The target is the double-stranded DNA-binding protein of Bacillus phage Nf.

Target sequence: MRKMMQREVTYTTAQLARMKMVDGEVTAEVLEPVTLIGNLSVEQAQREINKRSEFKENPAQVVGVEANTQLYELPLDVFLEHATVKERPATKEEVAEVQA

Starting antibody Fv, numbered sequentially along each chain: VH: EVQLLESGGGLVQPGGSLRLSCAASGFTSLLLQMSWVRQAPGKGLEWVSSIIIFGNATYYADSVKGRFTISRDNSKNTLYLQMNSLRAEDTAVYYCARRNLLPTKNSKRTIVWGQGTTVTVSS VL: QAVLTQPASLSASPGASASLTCTLRSGISVDKYTIYWYQQKPGSPPQYLLRYYSDSRKQQGSGVPSRFSGSKDASANAGILLISGLQSEDEADYYCMIYLNYLEVFGGGTKLTVL

The two are predicted to dock like this:
């Protein structure tokens, strides 16, 4: 039996709209949703959307978010074969997890 | 179904302040425009202020700019109008209105009005 | 000077038609705007009737009788609210409205009397 690595990835689907004038009236143009990494609030999602190049010249507003968690499994031996090792100082959160 | 209920009206002296509230019952979408529209005794409708709920874009009539502030509470389905430096000409019934901003083909683009709250500015 | 001009009053007989006009200021073409119409009875808040941009871009308010309809008269630079088959309950004040640069602009209103 192979050992399996498991990782939960949470992503947020951001619903987008623009305010515009259509036929002389104020209208919401509903745009294609965007997927963002993490469990984001509307405000956090808006900041991420503002960074995207496709929205720099034509900004979009986040009008809703929906978070989902996906469990990913990968054989441990496959992960170790393809992973890139990088070293950095541990965060306070990471230090706390090891010591608990 | 969807109902709007204004409150916070009353009698106030010139230069005074009031805060109006508009509570929405039922479902609330972010694809909404909400407005304050007033009507002085025996006069017509006059738009005061509006807000596009998503993005918090706000707009004001020239007659109230710098004195009135429209806002909403993120945790409640409540719209506010902060009225400062009130004048006799601000005396009116103040209505809250809600408009759905979805594309024209949507049959739910109904505009809803509240019952109004009366503001009297008098010495 | 007013952005929207409505006649102050209009009278018509029961069963007849009333044509309420909403004239835009010179320099503001009616062809480019959606005209909103509201009805207000004494002691009551306004109620949405309909909006009209074109025959393909219009909407009747929920529960508003089909005898209420919108149109435009481009030569007069005006929006039109037509009320056919007038009934006594149609006696009310009628307001038009447009969006001008995201600002809401109302007409002065027309008092319709059904005699």
């Amino acid at each position: 039996m192979r050992k399996m690595m498991q990782r939960e990835v949470t992503y947020t689907t951001a619903q987008l709209a623009r305010m515009k004038m259509v036929d002389g009236e104020v209208t919401a143009e509903v745009l294609e949703p965007v997927t963002l990494i993490g469990n984001l609030s509307v405000e956090q999602a808006q900041r991420e959307i503002n960074k995207r190049s496709e929205f720099k010249e034509n900004p979009a507003q986040v009008v809703g978010v929906e978070a989902n968690t996906q469990l990913y499994e990968l054989p441990l031996d496959v992960f170790l074969e393809h992973a890139t090792v990088k070293e950095r100082p541990a965060t306070k959160e990471e230090v706390a997890e090891v010591q608990a | 179904e969807v109902q709007l209920l204004e409150s916070g009206g009353g009698l106030v002296q010139p230069g005074g302040s009031l805060r109006l509230s508009c509570a929405a019952s039922g479902f609330t979408s972010l694809l909404l425009q909400m407005s304050w529209v007033r009507q002085a005794p025996g006069k017509g409708l006059e738009w005061v202020s509006s807000i596009i709920i998503f993005g918090n874009a706000t707009y004001y009539a020239d007659s109230v700019k710098g004195r009135f502030t429209i806002s909403r509470d993120n945790s409640k389905n409540t719209l506010y109008l902060q009225m400062n430096s009130l004048r006799a000409e601000d005396t009116a019934v103040y209505y809250c209105a809600r408009r759905n901003l979805l594309p024209t083909k949507n049959s739910k683009r109904t505009i809803v009005w509240g019952q109004g709250t009366t503001v009297t500015v008098s010495s | 000077q007013a952005v929207l001009t409505q006649p102050a009053s209009l009278s018509a007989s029961p069963g007849a038609s009333a044509s309420l006009t909403c004239t835009l200021r010179s320099g503001i073409s009616v062809d480019k705007y959606t005209i909103y119409w509201y009805q207000q009875k004494p002691g009551s808040p306004p109620q949405y009737l309909l909006r009209y941009y074109s025959d393909s871009r219009k909407q009747q308010g929920s529960g508003v009788p089909s005898r209420f309809s919108g149109s435009k008269d481009a030569s007069a630079n005006a929006g039109i609210l037509l009320i056919s088959g007038l009934q006594s309950e149609d006696e009310a004040d009628y307001y038009c409205m447009i969006y001008l640069n995201y600002l809401e602009v109302f007409g002065g209103g027309t008092k319709l009397t059904v005699l």

All structures and binding outcomes here are predictions, with no experimental measurements behind them.

We begin with heavy-chain p.Arg109Ser, which replaces a CDR-H3 arginine that has no lasting contact with the target. The variant is predicted to keep its affinity. Serine makes no lasting contact either, which probably explains the indifference. The parent sequence, meaning the best design so far, is unchanged.

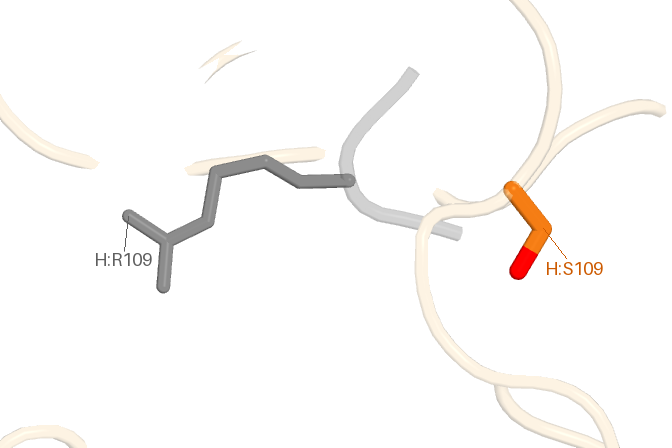
Heavy-chain p.Arg109Ser, with the old binder overlaid on the new pose, the old side chain gray and the new orange; target residues, otherwise blue, are too distant to draw. Throughout, dashed lines are the polar contacts of just the one model drawn; the text goes by what most predictions agree on, which may be fewer bonds.

The next design pairs heavy-chain p.Phe54Ile with light-chain p.Lys32Asp. Phe54, in CDR-H2, lies across target Ala17, Arg18, Met19, Ala28, Gln61 and Val63, while Lys32, in CDR-L1, grazes target Asp23 and Gly24. The pair is a predicted loss for binding and is dropped. Ile54 retains only Met19, Gln61 and Val63, and light-chain Thr34 loses its hydrogen bonds to the Asp23 backbone. Either reduced packing or a new negative charge near Asp23 could be responsible.

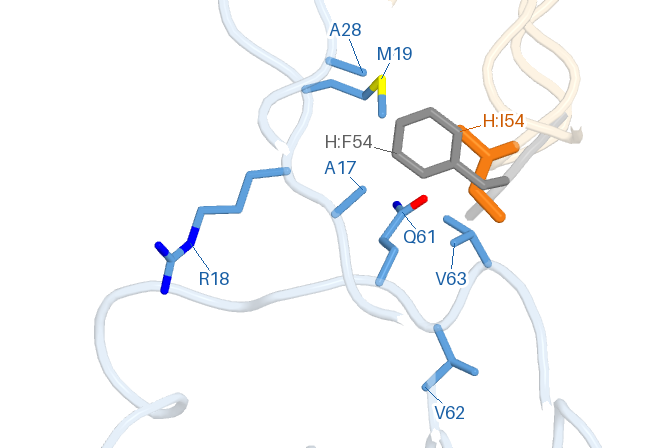
Heavy-chain p.Phe54Ile with target Ala17, Arg18, Met19, Ala28, Gln61 and Val63.

Heavy-chain p.Ile52Val and p.Ala57Ile both sit in CDR-H2, where Ile52 rests on target Met19 and Ala57 only brushes it. In silico this looks like a wash, and the parent sequence stays. Both new residues contact Met19, as does heavy-chain Tyr59, so extra cover for this methionine seems to buy little.

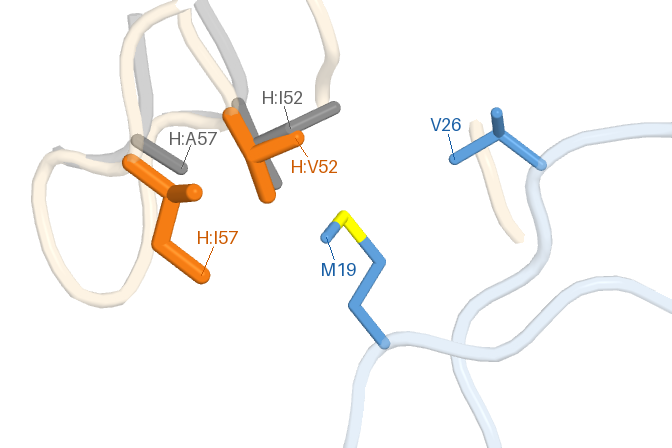
Heavy-chain p.Ile52Val and p.Ala57Ile with target Met19 and Val26.

Light-chain p.Thr34Leu changes a CDR-L1 threonine that hydrogen-bonds to the backbone of target Asp23 and leans on Glu25. Against the parent sequence, the computed outcome is probably a loss, and the swap is set aside. Leucine still touches Glu25, but the hydrogen bonds disappear, along with the salt bridge from light-chain Arg51 to Glu25. A bulkier side chain with no hydroxyl may unsettle this polar network.

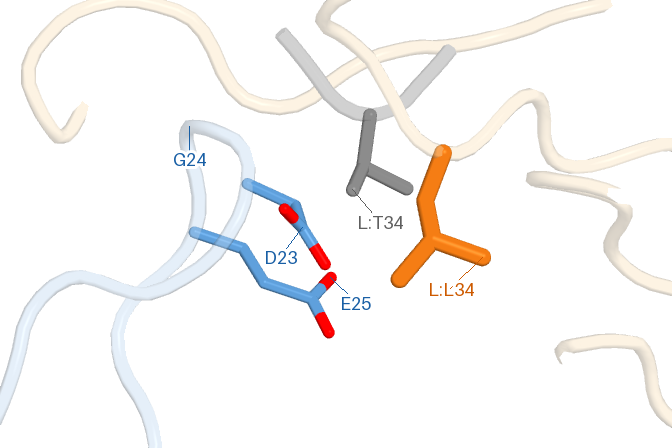
Light-chain p.Thr34Leu with target Asp23, Gly24 and Glu25.

Heavy-chain p.Phe54Asp and p.Leu102Asn replace the ring lying across the target's strands and a CDR-H3 leucine that skims target Val30. This variant loses predicted affinity and is discarded. Asp54 only grazes target Val42, Gln61 and Val62, Asn102 has no stable partner, and heavy-chain Leu101 loses its packing and backbone hydrogen bond with target Ala28. A carboxylate likely suits this largely apolar patch poorly, though either swap may contribute.

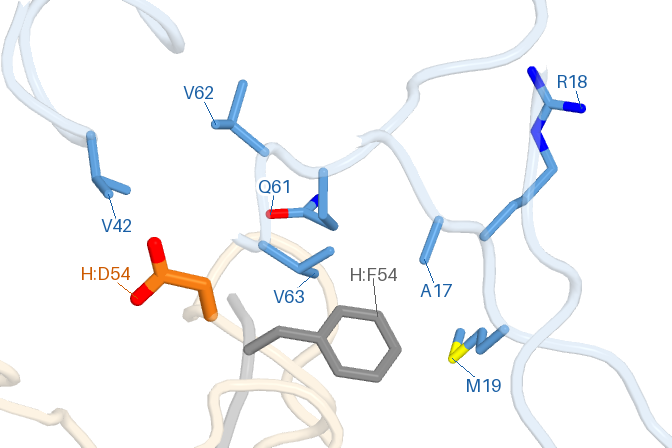
Heavy-chain p.Phe54Asp with target Ala17, Arg18, Met19, Val42, Gln61, Val62 and Val63.

Heavy-chain p.Ile52Val now comes alone, trimming a side chain that rests on target Met19. The swap is binding-neutral in the model and is not carried forward. Valine still reaches Met19, so the extra methyl group appears dispensable.

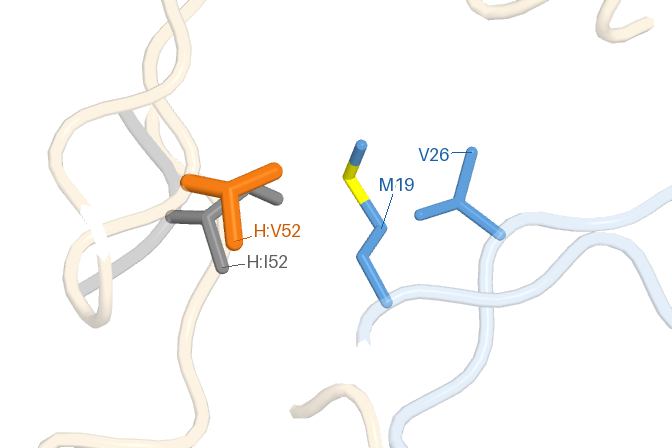
Heavy-chain p.Ile52Val with target Met19 and Val26.

Heavy-chain p.Phe54Thr, also alone, puts a small polar residue in place of the ring covering the patch around target Met19 and Val63. Checked computationally, it looks like a downgrade, so phenylalanine stays. Like isoleucine, threonine holds Met19, Gln61 and Val63 but gives up Ala17, Arg18 and Ala28. Every replacement so far shrinks the footprint, suggesting that the breadth of the ring matters.

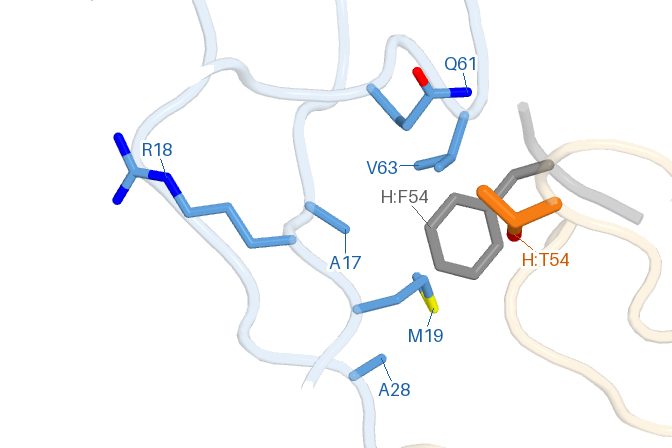
Heavy-chain p.Phe54Thr with target Ala17, Arg18, Met19, Ala28, Gln61 and Val63.

Another design combines heavy-chain p.Leu30Ile with light-chain p.Tyr99Asn. Leu30, in CDR-H1, touches target Val63, and Tyr99, in CDR-L3, lies against target Glu25 and Val26. Relative to the parent sequence, the predicted outcome is a wash, and neither swap is kept. Ile30 still meets Val63, while Asn99 hydrogen-bonds to the backbone of target Gly24, perhaps compensating for the lost ring.

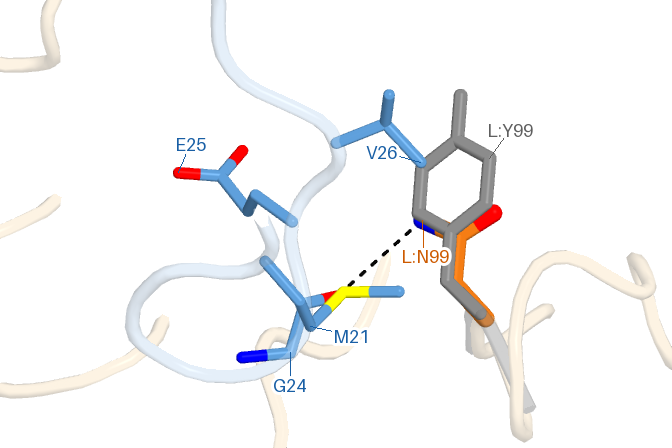
Light-chain p.Tyr99Asn with target Met21, Gly24, Glu25 and Val26.

Heavy-chain p.Leu31Tyr changes the neighbouring CDR-H1 leucine, whose partner is also target Val63. The variant gains predicted affinity and becomes the parent sequence. Tyrosine keeps Val63 and extends over target Ala17, Ala28 and Val30. These small hydrophobic side chains plausibly form a shallow surface that a flat ring covers better than leucine does.

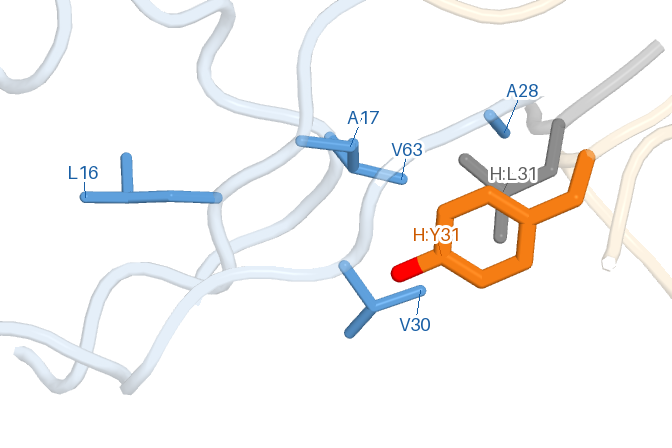
Heavy-chain p.Leu31Tyr with target Leu16, Ala17, Ala28, Val30 and Val63.

On that background come heavy-chain p.Pro103Ile and light-chain p.Arg57Lys. Pro103, in CDR-H3, touches target Thr27, and Arg57, in CDR-L2, forms a salt bridge with target Asp23. The pair is a slight gain for modelled binding, and both are kept. Lys57 preserves the bridge and also packs against Asp23. Ile103 has no lasting contact, but heavy-chain Leu101 picks up Thr27, and heavy-chain Arg109 takes over from Arg99 in hydrogen-bonding to the backbone of target Val26. The benefit could come from the lysine's fit or from CDR-H3 resettling.

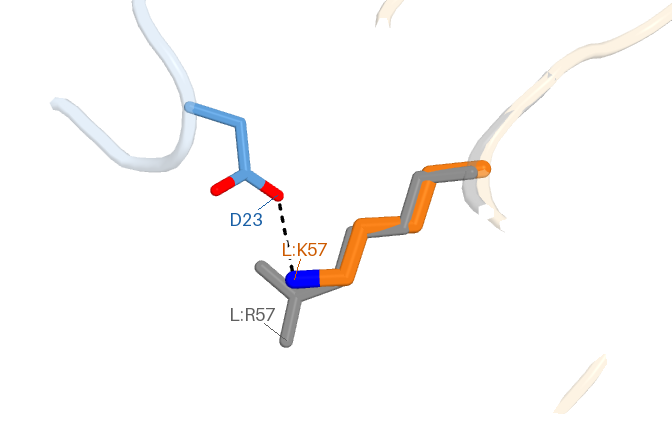
Light-chain p.Arg57Lys with target Asp23.

Heavy-chain p.Leu102Ile and p.Ser107Arg both fall in CDR-H3, where Leu102 now rests on target Val30 and Ser107 has no regular target partner. In silico this looks like a downgrade, and the parent sequence stands. Ile102 meets target Glu25 and Thr27 and makes a backbone hydrogen bond with Ala28, while Arg107 forms a salt bridge with Glu25. However, heavy-chain Leu30, Phe54 and Leu101 lose target Val63, Arg18 and Thr27, respectively. The loop may have shifted at the expense of packing elsewhere.

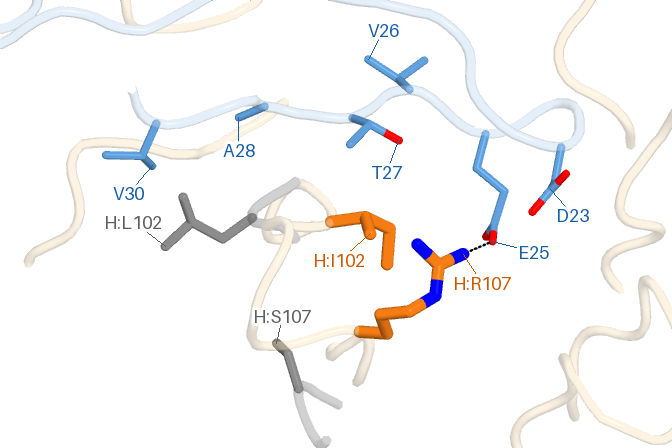
Heavy-chain p.Leu102Ile and p.Ser107Arg with target Asp23, Glu25, Val26, Thr27, Ala28 and Val30.

Heavy-chain p.Ala57Phe and light-chain p.Lys32His alter peripheral residues, the alanine brushing target Met19 and the lysine Asp23 and Gly24. Compared with the parent sequence, the computed result is a wash, and neither is retained. Phe57 settles against target Met19 and Gln61, and His32 remains marginal. Heavy-chain Tyr31 loses target Val30, so the gains and losses may cancel.

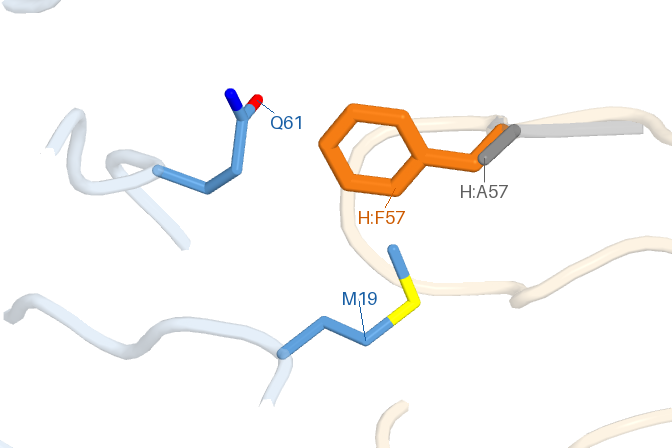
Heavy-chain p.Ala57Phe with target Met19 and Gln61.

Heavy-chain p.Ser107Arg returns, this time with light-chain p.Tyr33Ser. Ser107 has no persistent target contact, and Tyr33, in CDR-L1, only skims target Asp23 and Gly24. This variant is predicted to gain affinity and becomes the parent sequence. Arg107 forms salt bridges with target Asp23 and Glu25, while Ser33 just grazes Asp23. Charge complementarity is a plausible explanation, but neither swap is tested alone, and the same arginine fares worse alongside heavy-chain Ile102.

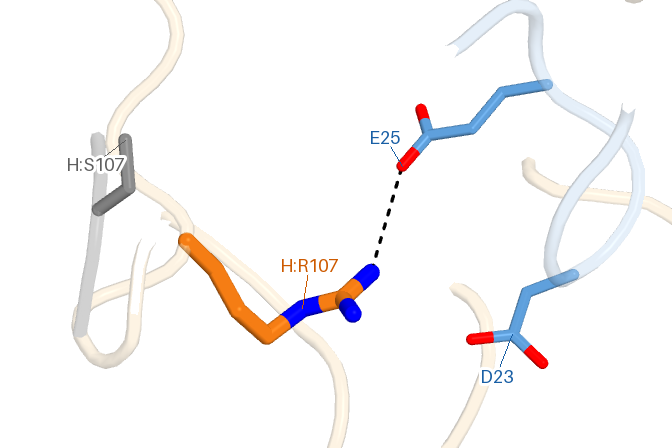
Heavy-chain p.Ser107Arg with target Asp23 and Glu25, the old binder overlaid on the new pose.

Heavy-chain p.Gly55Thr and p.Ala57Thr take us back to CDR-H2, where Gly55 brushes target Gln61 and Ala57 now sits against Met19. Together they are a slight gain for predicted binding, and both are kept. Thr55 only grazes Met19 and Gln61, and Thr57 scarcely reaches Met19, so the contacts do not explain the result.

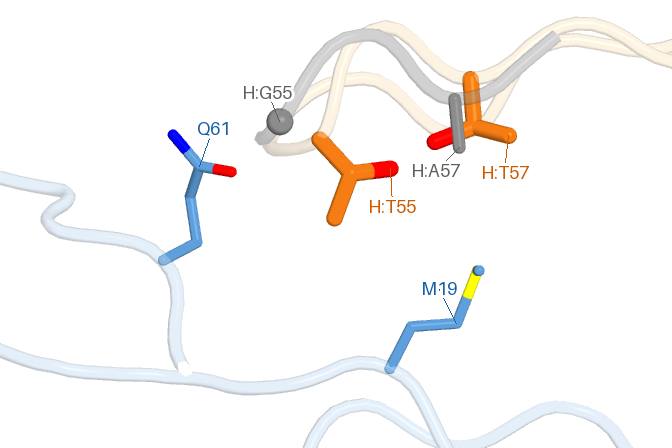
Heavy-chain p.Gly55Thr and p.Ala57Thr with target Met19 and Gln61.

That design ranks best in the series and is predicted to bind far better than the start, with moderate confidence in the modelled interface. It carries heavy-chain p.Leu31Tyr, p.Gly55Thr, p.Ala57Thr, p.Pro103Ile and p.Ser107Arg, plus light-chain p.Tyr33Ser and p.Arg57Lys.

Its sequence is: VH: EVQLLESGGGLVQPGGSLRLSCAASGFTSLYLQMSWVRQAPGKGLEWVSSIIIFTNTTYYADSVKGRFTISRDNSKNTLYLQMNSLRAEDTAVYYCARRNLLITKNRKRTIVWGQGTTVTVSS VL: QAVLTQPASLSASPGASASLTCTLRSGISVDKSTIYWYQQKPGSPPQYLLRYYSDSKKQQGSGVPSRFSGSKDASANAGILLISGLQSEDEADYYCMIYLNYLEVFGGGTKLTVL

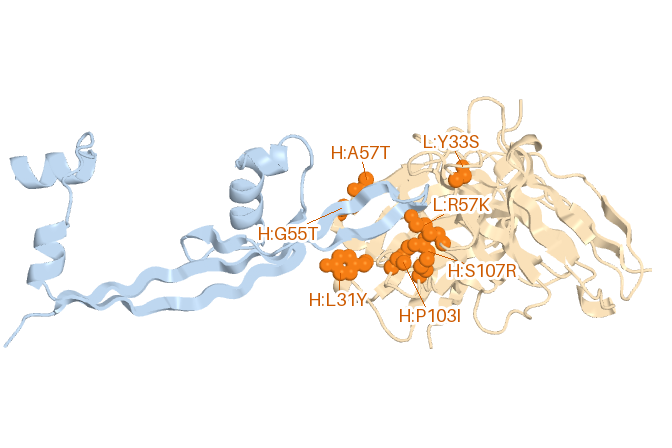
The whole final complex, with the target pale blue, the binder pale orange and the side chains that differ from the start as orange spheres.

On the target's strands, the predictions favor broad aromatic side chains: heavy-chain Phe54 over the patch around target Met19 and Val63, and heavy-chain Tyr31 over Ala17, Ala28 and Val30. Both are supported by single swaps. Isoleucine or valine serves at heavy-chain position 52. Heavy-chain Leu101 and Leu102 and light-chain Tyr99 and Tyr102 complete the packing, with Leu101 also hydrogen-bonded to the backbone of target Ala28, although light-chain position 99 appears to tolerate asparagine.

Around target Asp23 and Glu25, the predictions favor positive charges and hydrogen-bond donors, supplied by light-chain Thr34, Tyr36, Arg51 and Lys57 and by heavy-chain Arg109, which is idle at the start but ends up bridging Glu25. Heavy-chain Arg107 fits that pattern, though its salt bridges are not among the final model's main contacts.

The models argue against smaller side chains at heavy-chain position 54 and probably against leucine at light-chain position 34. Heavy-chain Leu102 deserves caution, since both designs that change it rank worse, albeit each with a second swap. Designs that add hydrophobic bulk at heavy-chain position 57 show no gain in predicted affinity.